Design review of a nanobody against GMP synthase

The target was the type-1 glutamine amidotransferase domain of Clostridium botulinum GMP synthase: LVLVVDFGGQYNQLIARRVRENRVYCEIVPYTTSIEDIKEKAPKGIIFTGGPNSVYGENAPRVQKELFDLGIPVLGICYGDQLMAHSLEGEVTSPEKREYGKTDVNLDNSSLLFKDMKEKDQCWMSHTDYISKVPKGFKIIATTDECPCAAMENAEKKLYGVQFHPEVEHTLFGKKMLKNFLFNVCNLKGD

The starting binder was a 122-residue nanobody: QVQLVETGGGLVQPGGSLRLSCTASGYGVVLPYMNWVRQAPGKGLEWLSGISFLGSKIYYVDSVKGRFTISRDNAKNTLYLQMNSLQPDDTAVYFCARSAGPTRDPSKFDYWGQGTQVTVSS

Co-folded model of the target and the binder:
């Protein structure tokens, strides 16, 4: 079981489809799902999806910080990446000028998330906010010219975040990265 | 916290050269764009130059093009400004500052150094 947490974006179903393409059972749950309910479901991994909000908004979707200490692998995508950084005392900044579209990315393929992948590839970026300070215990595992923290990891806690959209076709390595998260980080098998 | 520290200022004769450095510190700090800004005596802030993280985008104000060169060394978390052909009008406090993108408006920079004095006089 992998939980896909809905933060009000439009990508939840596509992400769930990408997970199911790896023959992994998943459920979409609202971000308001309690930590107790998450524990009862006993997921092998959690994916935080994108959403339209800024982490600094008064009514921004939030999760309990204790979620990140359960030993359950977490992959944060776009808003989910930023929420993870914000919740763990990193910093997120809203740029005035945004970068969109196809972007060259440098990947650290020593990370389990990028295992067996090229060190240089292309991804799809749609910047509104970016991580401007990486949380303690995390390191940067992907960079672009305008987004130095395009991905981050805390391998000890099994926490991963990506600013780009792995679920879209324009992120050429996205399927492999999701497979790496499911099989190498979550230790799932495609049954 | 992000801390930016400029060095390399001083007194130089007209036509001389100086190289300014700006070193960033702080765990987890991310420096998408770095900028040089100056403030001459009795004047407002003047943006001079900016550089993207990997250096593929570099910008200058017209008055320093050809004389000043911005560069960065990400392994050392250090920003540089090579200043050649200095004139008395270049006398100012020089600051480095971080921005999220390619803006030339100093009011949108979120972290600043304390500045280093450059004086050009005969």
């Amino acid at each position: 079981l992998v939980l896909v947490v809905d933060f009000g974006g439009q990508y939840n179903q596509l992400i769930a489809r990408r997970v199911r393409e790896n023959r992994v059972y998943c459920e979409i749950v609202p971000y308001t799902t309690s930590i107790e309910d998450i524990k009862e479901k006993a997921p092998k991994g959690i994916i935080f999806t994108g959403g339209p909000n800024s982490v600094y908004g008064e009514n921004a979707p939030r999760v309990q910080k204790e979620l990140f200490d359960l030993g359950i692998p977490v992959l944060g995508i776009c808003y989910g990446d930023q929420l993870m950084a914000h919740s763990l005392e990193g910093e997120v900044t809203s740029p005035e000028k945004r970068e969109y579209g196809k972007t060259d990315v440098n990947l650290d393929n020593s990370s389990l998330l990028f295992k067996d992948m090229k060190e240089k590839d292309q991804c799809w970026m749609s910047h509104t906010d970016y991580i401007s300070k990486v949380p303690k215990g995390f390191k940067i595992i992907a960079t672009t010219d305008e987004c130095p923290c395009a991905a981050m990891e805390n391998a000890e806690k099994k926490l991963y975040g990506v600013q780009f959209h792995p679920e879209v076709e324009h992120t050429l390595f996205g399927k492999k990265m999701l497979k790496n998260f499911l099989f190498n980080v979550c230790n799932l098998k495609g049954d | 916290q992000v801390q930016l520290v400029e060095t390399g200022g001083g007194l130089v004769q007209p036509g001389g050269s100086l190289r300014l450095s700006c070193t960033a510190s702080g765990y987890g700090v991310v420096l998408p764009y770095m900028n040089w800004v100056r403030q001459a005596p009795g004047k407002g802030l003047e943006w001079l130059s900016g550089i993207s993280f990997l250096g593929s985008k570099i910008y200058y104000v017209d008055s320093v093009k050809g004389r000043f060169t911005i560069s960065r060394d990400n392994a050392k978390n250090t920003l540089y400004l090579q200043m050649n052909s200095l004139q008395p009008d270049d006398t100012a406090v020089y600051f480095c500052a971080r921005s999220a993108g390619p803006t030339r408006d100093p009011s949108k920079f979120d972290y600043w150094g304390q500045g280093t004095q450059v004086t050009v006089s005969s």

The site combined target strands with adjoining loops. The binder's CDR1 made backbone hydrogen bonds to target Ser132 and Val134, CDR2 gathered around the target's acidic Asp145 and Glu146, and CDR3 met target Pro95, Glu96 and Tyr130. Residues are numbered sequentially along each chain, not by an antibody scheme.

All structures and binding effects here were predicted by computation, and none was measured. Each candidate was made from and compared with the parent sequence, meaning the best design up to that point.

Candidate 1. Y27D, P32F and F53N replaced residues that lay against target Lys136, Tyr130 and Pro148, and Thr143 and Pro148, respectively. The combination was computed to be unfavorable and was dropped. No reliable binding pose emerged. Losing aromatic packing or the proline's stiffness may have mattered, but the effects could not be separated.

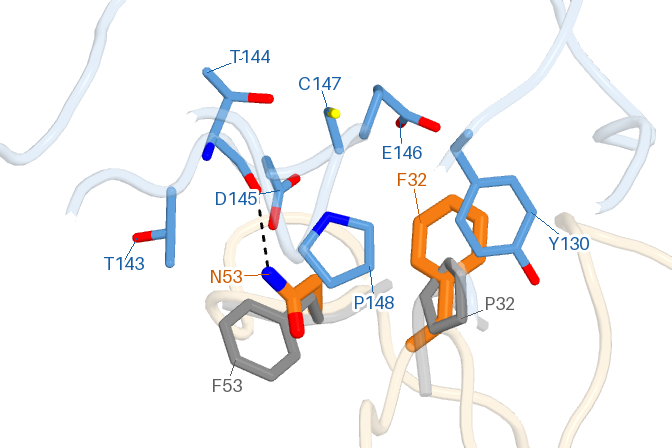
F53N and P32F are shown near target Tyr130, Thr143, Asp145 and Pro148, with old side chains gray, new ones orange and target residues blue. Dashes in these pictures mark polar contacts in a single prediction; the text follows the consensus of the predictions, so the two can differ.

Candidate 2. A100F enlarged a CDR3 alanine that rested on target Pro95 and Tyr130. It was predicted to destabilize the complex, so alanine stayed. The binder could not be placed with confidence, which left open why the ring was a poor match in this parent sequence.

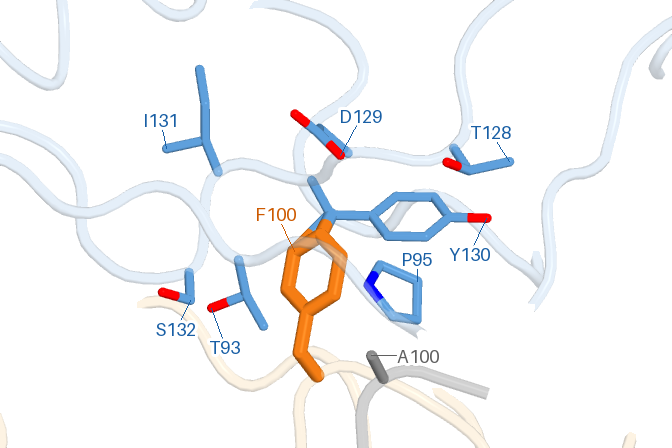
A100F is shown with target Thr93, Pro95, Tyr130 and Ser132.

Candidate 3. G28Q added a side chain where the CDR1 backbone hydrogen-bonded to that of target Val134. The substitution was expected to hurt and was not kept. The pose was uncertain, but the loop plausibly relied on glycine's small size or its access to unusual backbone angles.

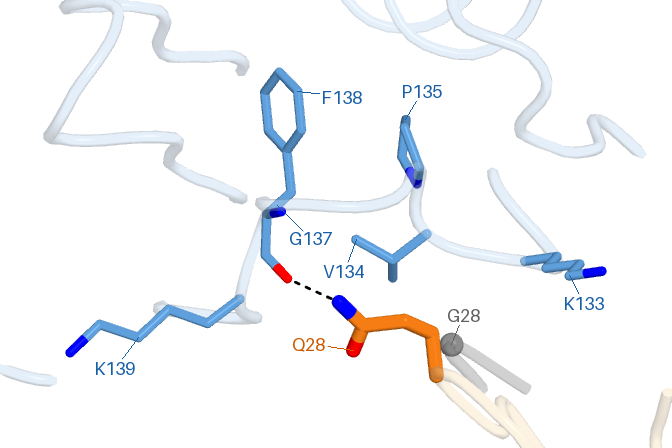
G28Q is shown beside target Lys133, Val134, Pro135 and Phe138.

Candidate 4. L54K altered a CDR2 leucine that packed against target Thr144 and Asp145 and bonded to the latter through its backbone. This was computed to be strongly unfavorable, and leucine remained. No dependable pose was found. A branched, nonpolar side chain may have fitted this spot better than a flexible, charged one, despite the nearby acid.

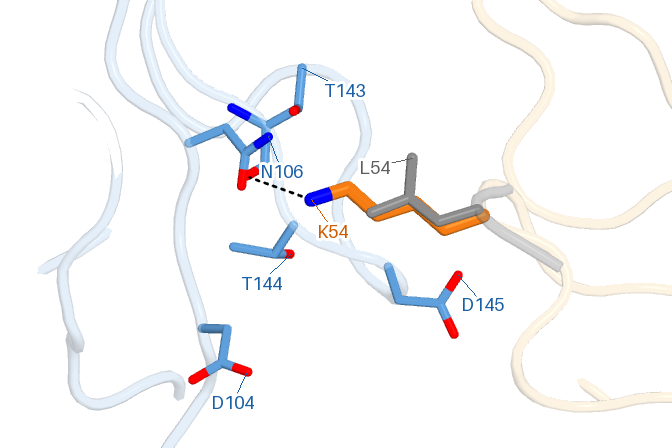
L54K is shown with target Asp104, Asn106, Thr144 and Asp145.

Candidate 5. F53Y added a hydroxyl to the CDR2 ring lying on target Thr143 and Pro148. The predicted effect was neutral, and the parent sequence stood. Tyrosine kept both that packing and the backbone hydrogen bond to target Asp145, suggesting that the hydroxyl was tolerated but added little.

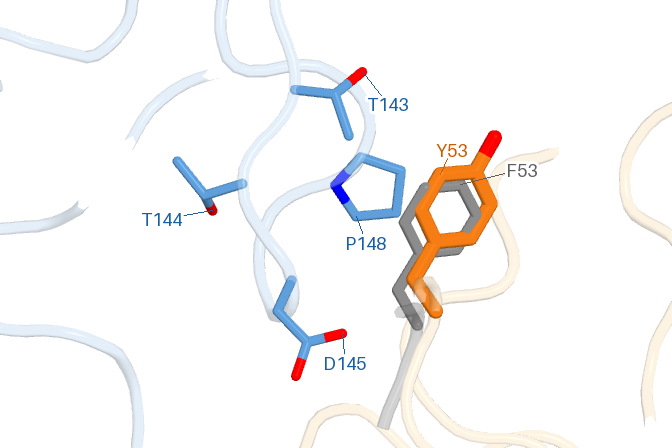
F53Y is shown against target Thr143, Asp145 and Pro148.

Candidate 6. S56K replaced a CDR2 serine that hydrogen-bonded to target Asp145. It was predicted to stabilize the complex and entered the parent sequence. Lysine lay along Asp145 and reached target Asp104 to form a salt bridge. Either the added packing or the positive charge on this acidic surface could have accounted for the gain.

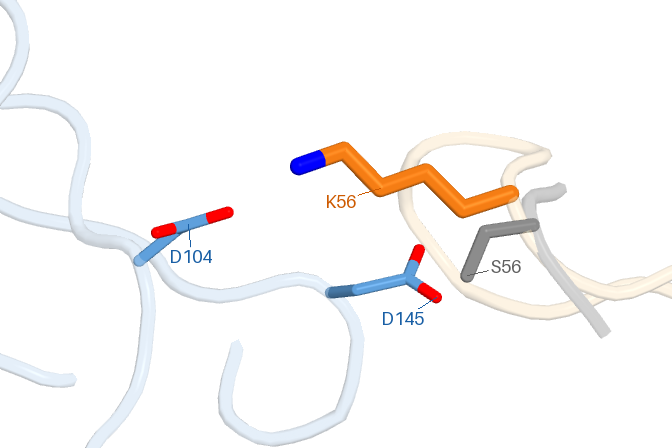
S56K is shown with target Asp104 and Asp145.

Candidate 7. K56H exchanged that lysine, with its contacts to target Asp104 and Asp145, for histidine. Predicted binding was about unchanged, and lysine was retained. Histidine lost the salt bridge but still packed against Asp145 and made a backbone hydrogen bond to it. The bridge therefore seemed dispensable, and the shared packing may have been the advantage over serine.

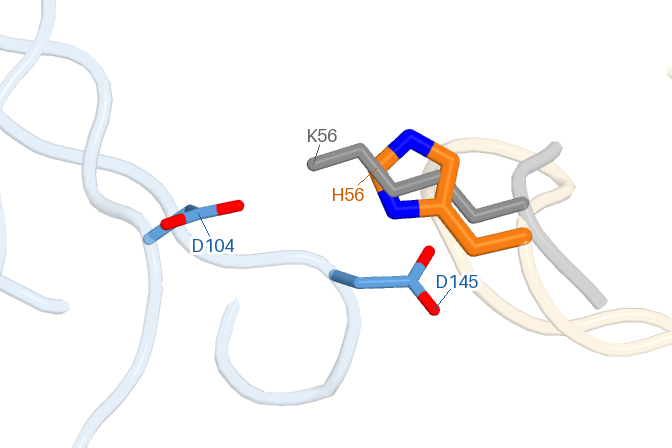
K56H is shown with target Asp104 and Asp145.

Candidate 8. G28Q, L54K and K56S changed the glycine bonded to target Val134, the leucine on target Thr144 and Asp145, and the lysine paired with target Asp104. Together they were expected to hurt greatly and were discarded. There was no trustworthy pose to inspect, but the result agreed with the earlier single comparisons at each position.

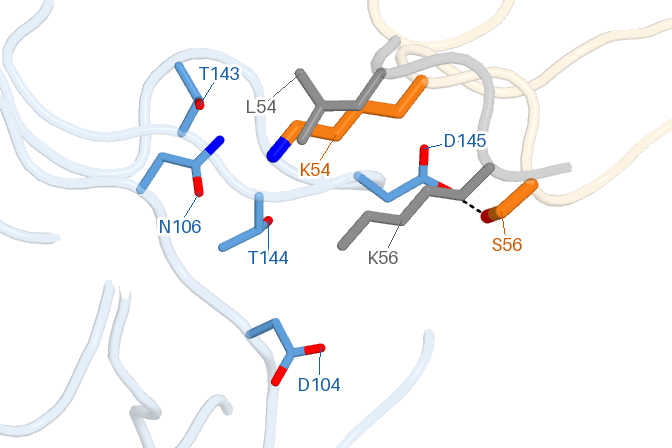
L54K and K56S are shown near target Asp104, Thr144 and Asp145.

Candidate 9. S52N enlarged a CDR2 serine that hydrogen-bonded to target Asp145. It was predicted to destabilize the complex severely, so serine stayed. The binding geometry was unresolved. Asparagine can also donate hydrogen bonds, so its greater bulk and different reach were the likelier problem.

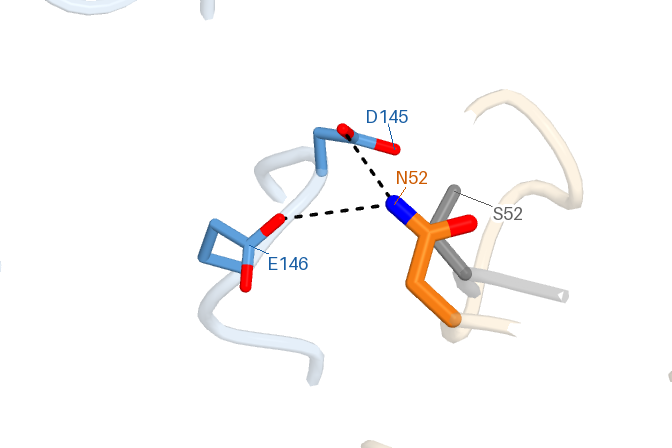
S52N is shown beside target Asp145 and Glu146.

Candidate 10. G28D, V29D and P102Q were made together. In the binder, Gly28 had bonded to target Val134, Val29 had grazed target Ser132 and Lys133, and Pro102 had no persistent contact. The set was computed to be unfavorable and was dropped. The Val134 bond disappeared, and binder Tyr27 lost its hold on target Lys136 and Gly137. New contacts from binder Pro32 to target Glu146 and from binder Ala100 to target Tyr130 apparently did not compensate for the disturbed CDR1.

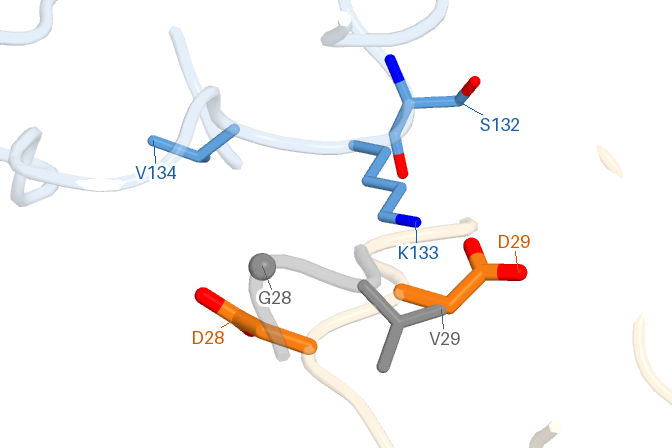
G28D and V29D are shown with target Ser132, Lys133 and Val134.

Candidate 11. Y33T shortened a CDR1 residue that both packed against and hydrogen-bonded to target Glu146. The substitution was expected to hurt, and the parent sequence stood. Threonine made no lasting contact with the target, probably because it was too short to reach the glutamate.

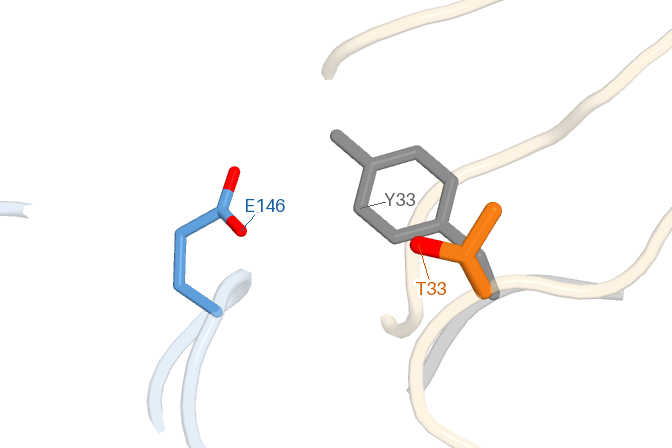
Y33T is shown with target Glu146.

Candidate 12. F53Y, K56H and Y111N changed the ring on target Thr143 and Pro148, the lysine at target Asp104 and Asp145, and a CDR3 tyrosine that by then only brushed target Glu91. The computed effect was roughly neutral, and the set was not adopted. In the binder, Tyr53 preserved the ring's contacts, His56 kept only the Asp145 packing, and Asn111 had no stable partner. The Glu91 contact thus appeared to matter little.

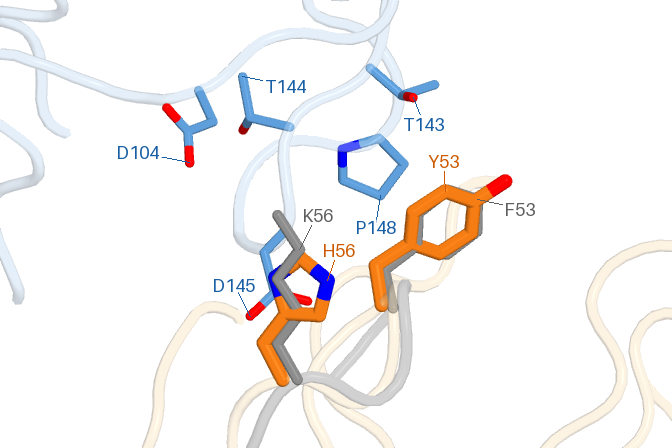
F53Y and K56H are shown with target Asp104, Thr143, Asp145 and Pro148.

Candidate 13. L31W enlarged a CDR1 leucine in marginal contact with target Pro148. It was computed to be favorable and was carried forward. Tryptophan touched Pro148 just as lightly, so its own contacts did not explain the gain. Binder Val29 now packed against target Lys133, which suggested an indirect effect on the shape of the loop.

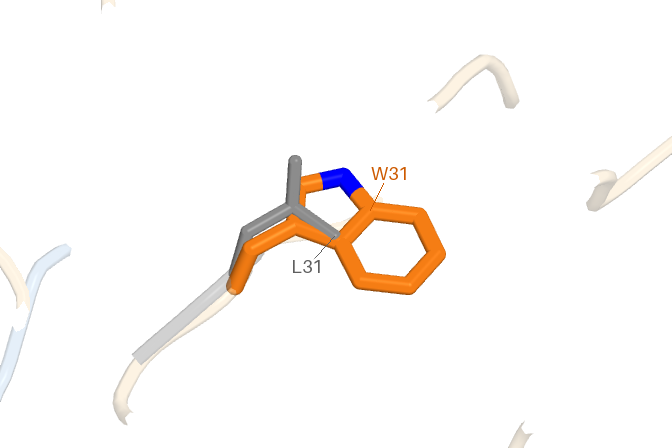
L31W is shown with no target residue close enough to be drawn.

Candidate 14. G28K, A100G and P102N replaced the glycine bonded to target Val134, the alanine on target Pro95 and Tyr130, and a proline that now rested on target Lys97. They were predicted to destabilize the complex greatly and were rejected. All of those contacts faded or vanished, as did the packing of binder Tyr27 and Val29 on target Lys136 and Lys133. With both CDR1 and CDR3 loosened, no single substitution could be blamed.

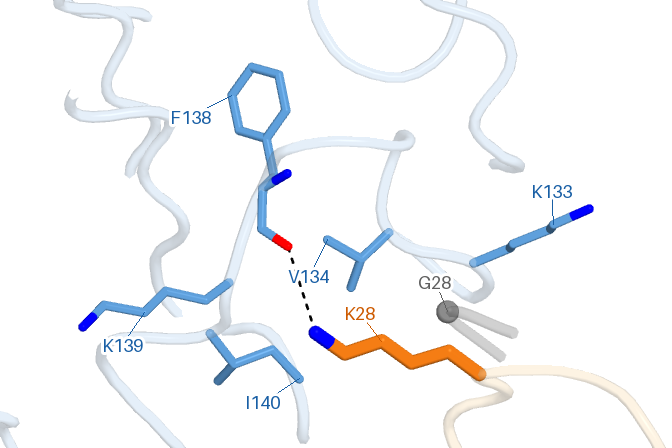
G28K is shown near target Lys133, Val134, Phe138, Lys139 and Ile140.

Candidate 15. Y33R, F53Y and A100F changed the tyrosine bonded to target Glu146, the ring on target Thr143 and Pro148, and the alanine on target Pro95 and Tyr130. The combination was expected to help and became the parent sequence. Binder Arg33 formed a salt bridge with Glu146, and binder Tyr53 kept the existing contacts. Binder Phe100 spread across target Thr93, Pro95, Tyr130 and Ser132, while binder Pro32 came off Tyr130. Charge pairing and broader packing were both plausible contributors. Because A100F alone had been computed to be unfavorable in an earlier parent sequence, any benefit from it probably depended on the other changes.

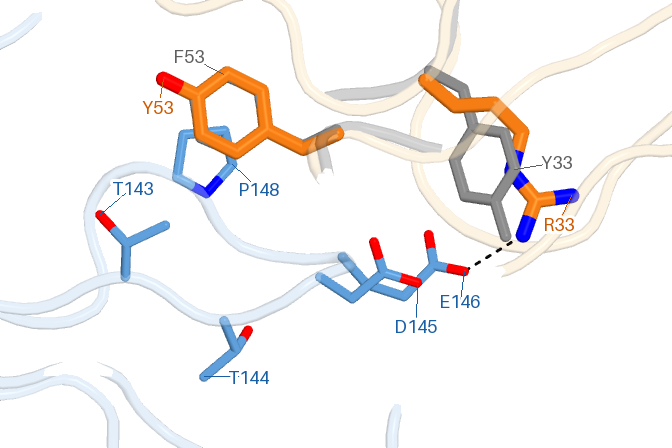
F53Y and Y33R are shown with target Thr143, Asp145, Glu146 and Pro148.

Candidate 16. G28D placed an acid at the CDR1 glycine bonded to target Val134. It was computed to be strongly unfavorable, and glycine was kept. Aspartate preserved the backbone bond and even packed against Val134, but binder Tyr27 lost its contact with target Lys136. The same loss had occurred in candidates 10 and 14, suggesting that a side chain of either charge here displaced the neighboring tyrosine.

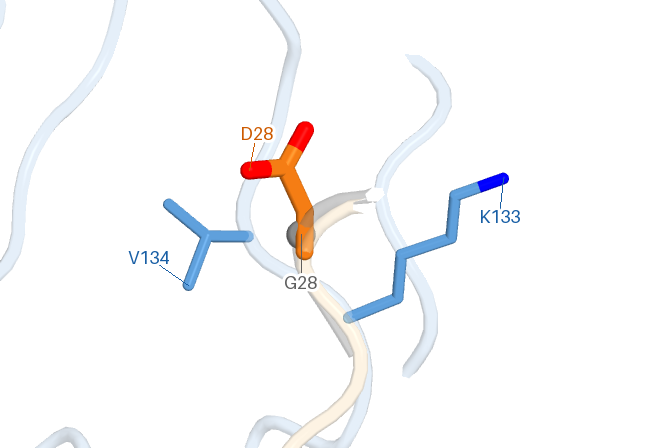
G28D is shown beside target Lys133 and Val134.

The best design was candidate 15, which carried L31W, Y33R, F53Y, S56K and A100F: QVQLVETGGGLVQPGGSLRLSCTASGYGVVWPRMNWVRQAPGKGLEWLSGISYLGKKIYYVDSVKGRFTISRDNAKNTLYLQMNSLQPDDTAVYFCARSFGPTRDPSKFDYWGQGTQVTVSS

It was computed to be far more favorable than the starting nanobody, and its interface was predicted with confidence.

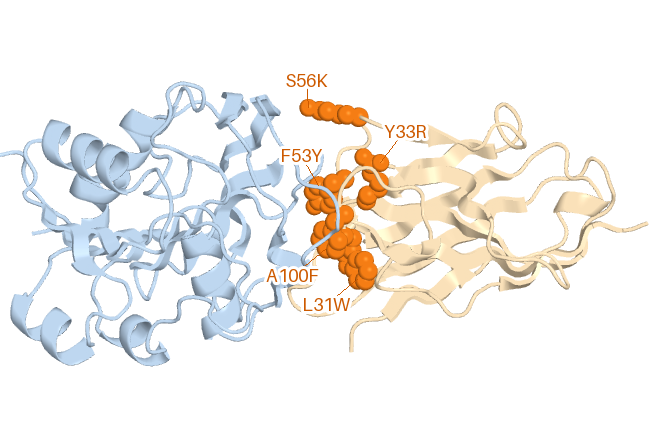
The whole final complex is shown with the target pale blue, the binder pale orange and the side chains that differ from the start as orange spheres.

The predictions favored a binder whose CDR1 backbone paired with target Ser132 and Val134 through Val30 and Gly28, with binder Tyr27 and Val29 lying on target Lys136 and Lys133. Tryptophan at binder position 31 seemed to support this loop indirectly. Around target Thr143 to Pro148, they favored a small serine at binder position 52, either phenylalanine or tyrosine at 53, leucine at 54, and lysine or histidine at 56. Binder position 33 appeared to need a long side chain able to bond to target Glu146. In the best design, binder Arg33 and Lys57 both paired with that acid, and binder Lys108 paired with target Glu96, although neither lysine was varied. Phenylalanine at binder position 100 covered the patch around target Pro95 and Tyr130, but was favored only in combination.

The binder changes that the predictions argued against were replacing Gly28, enlarging Ser52 to asparagine, shortening position 33 to threonine and putting lysine at 54. Positive charge appeared to suit this acidic site only where it could reach a carboxylate without sacrificing a close nonpolar fit.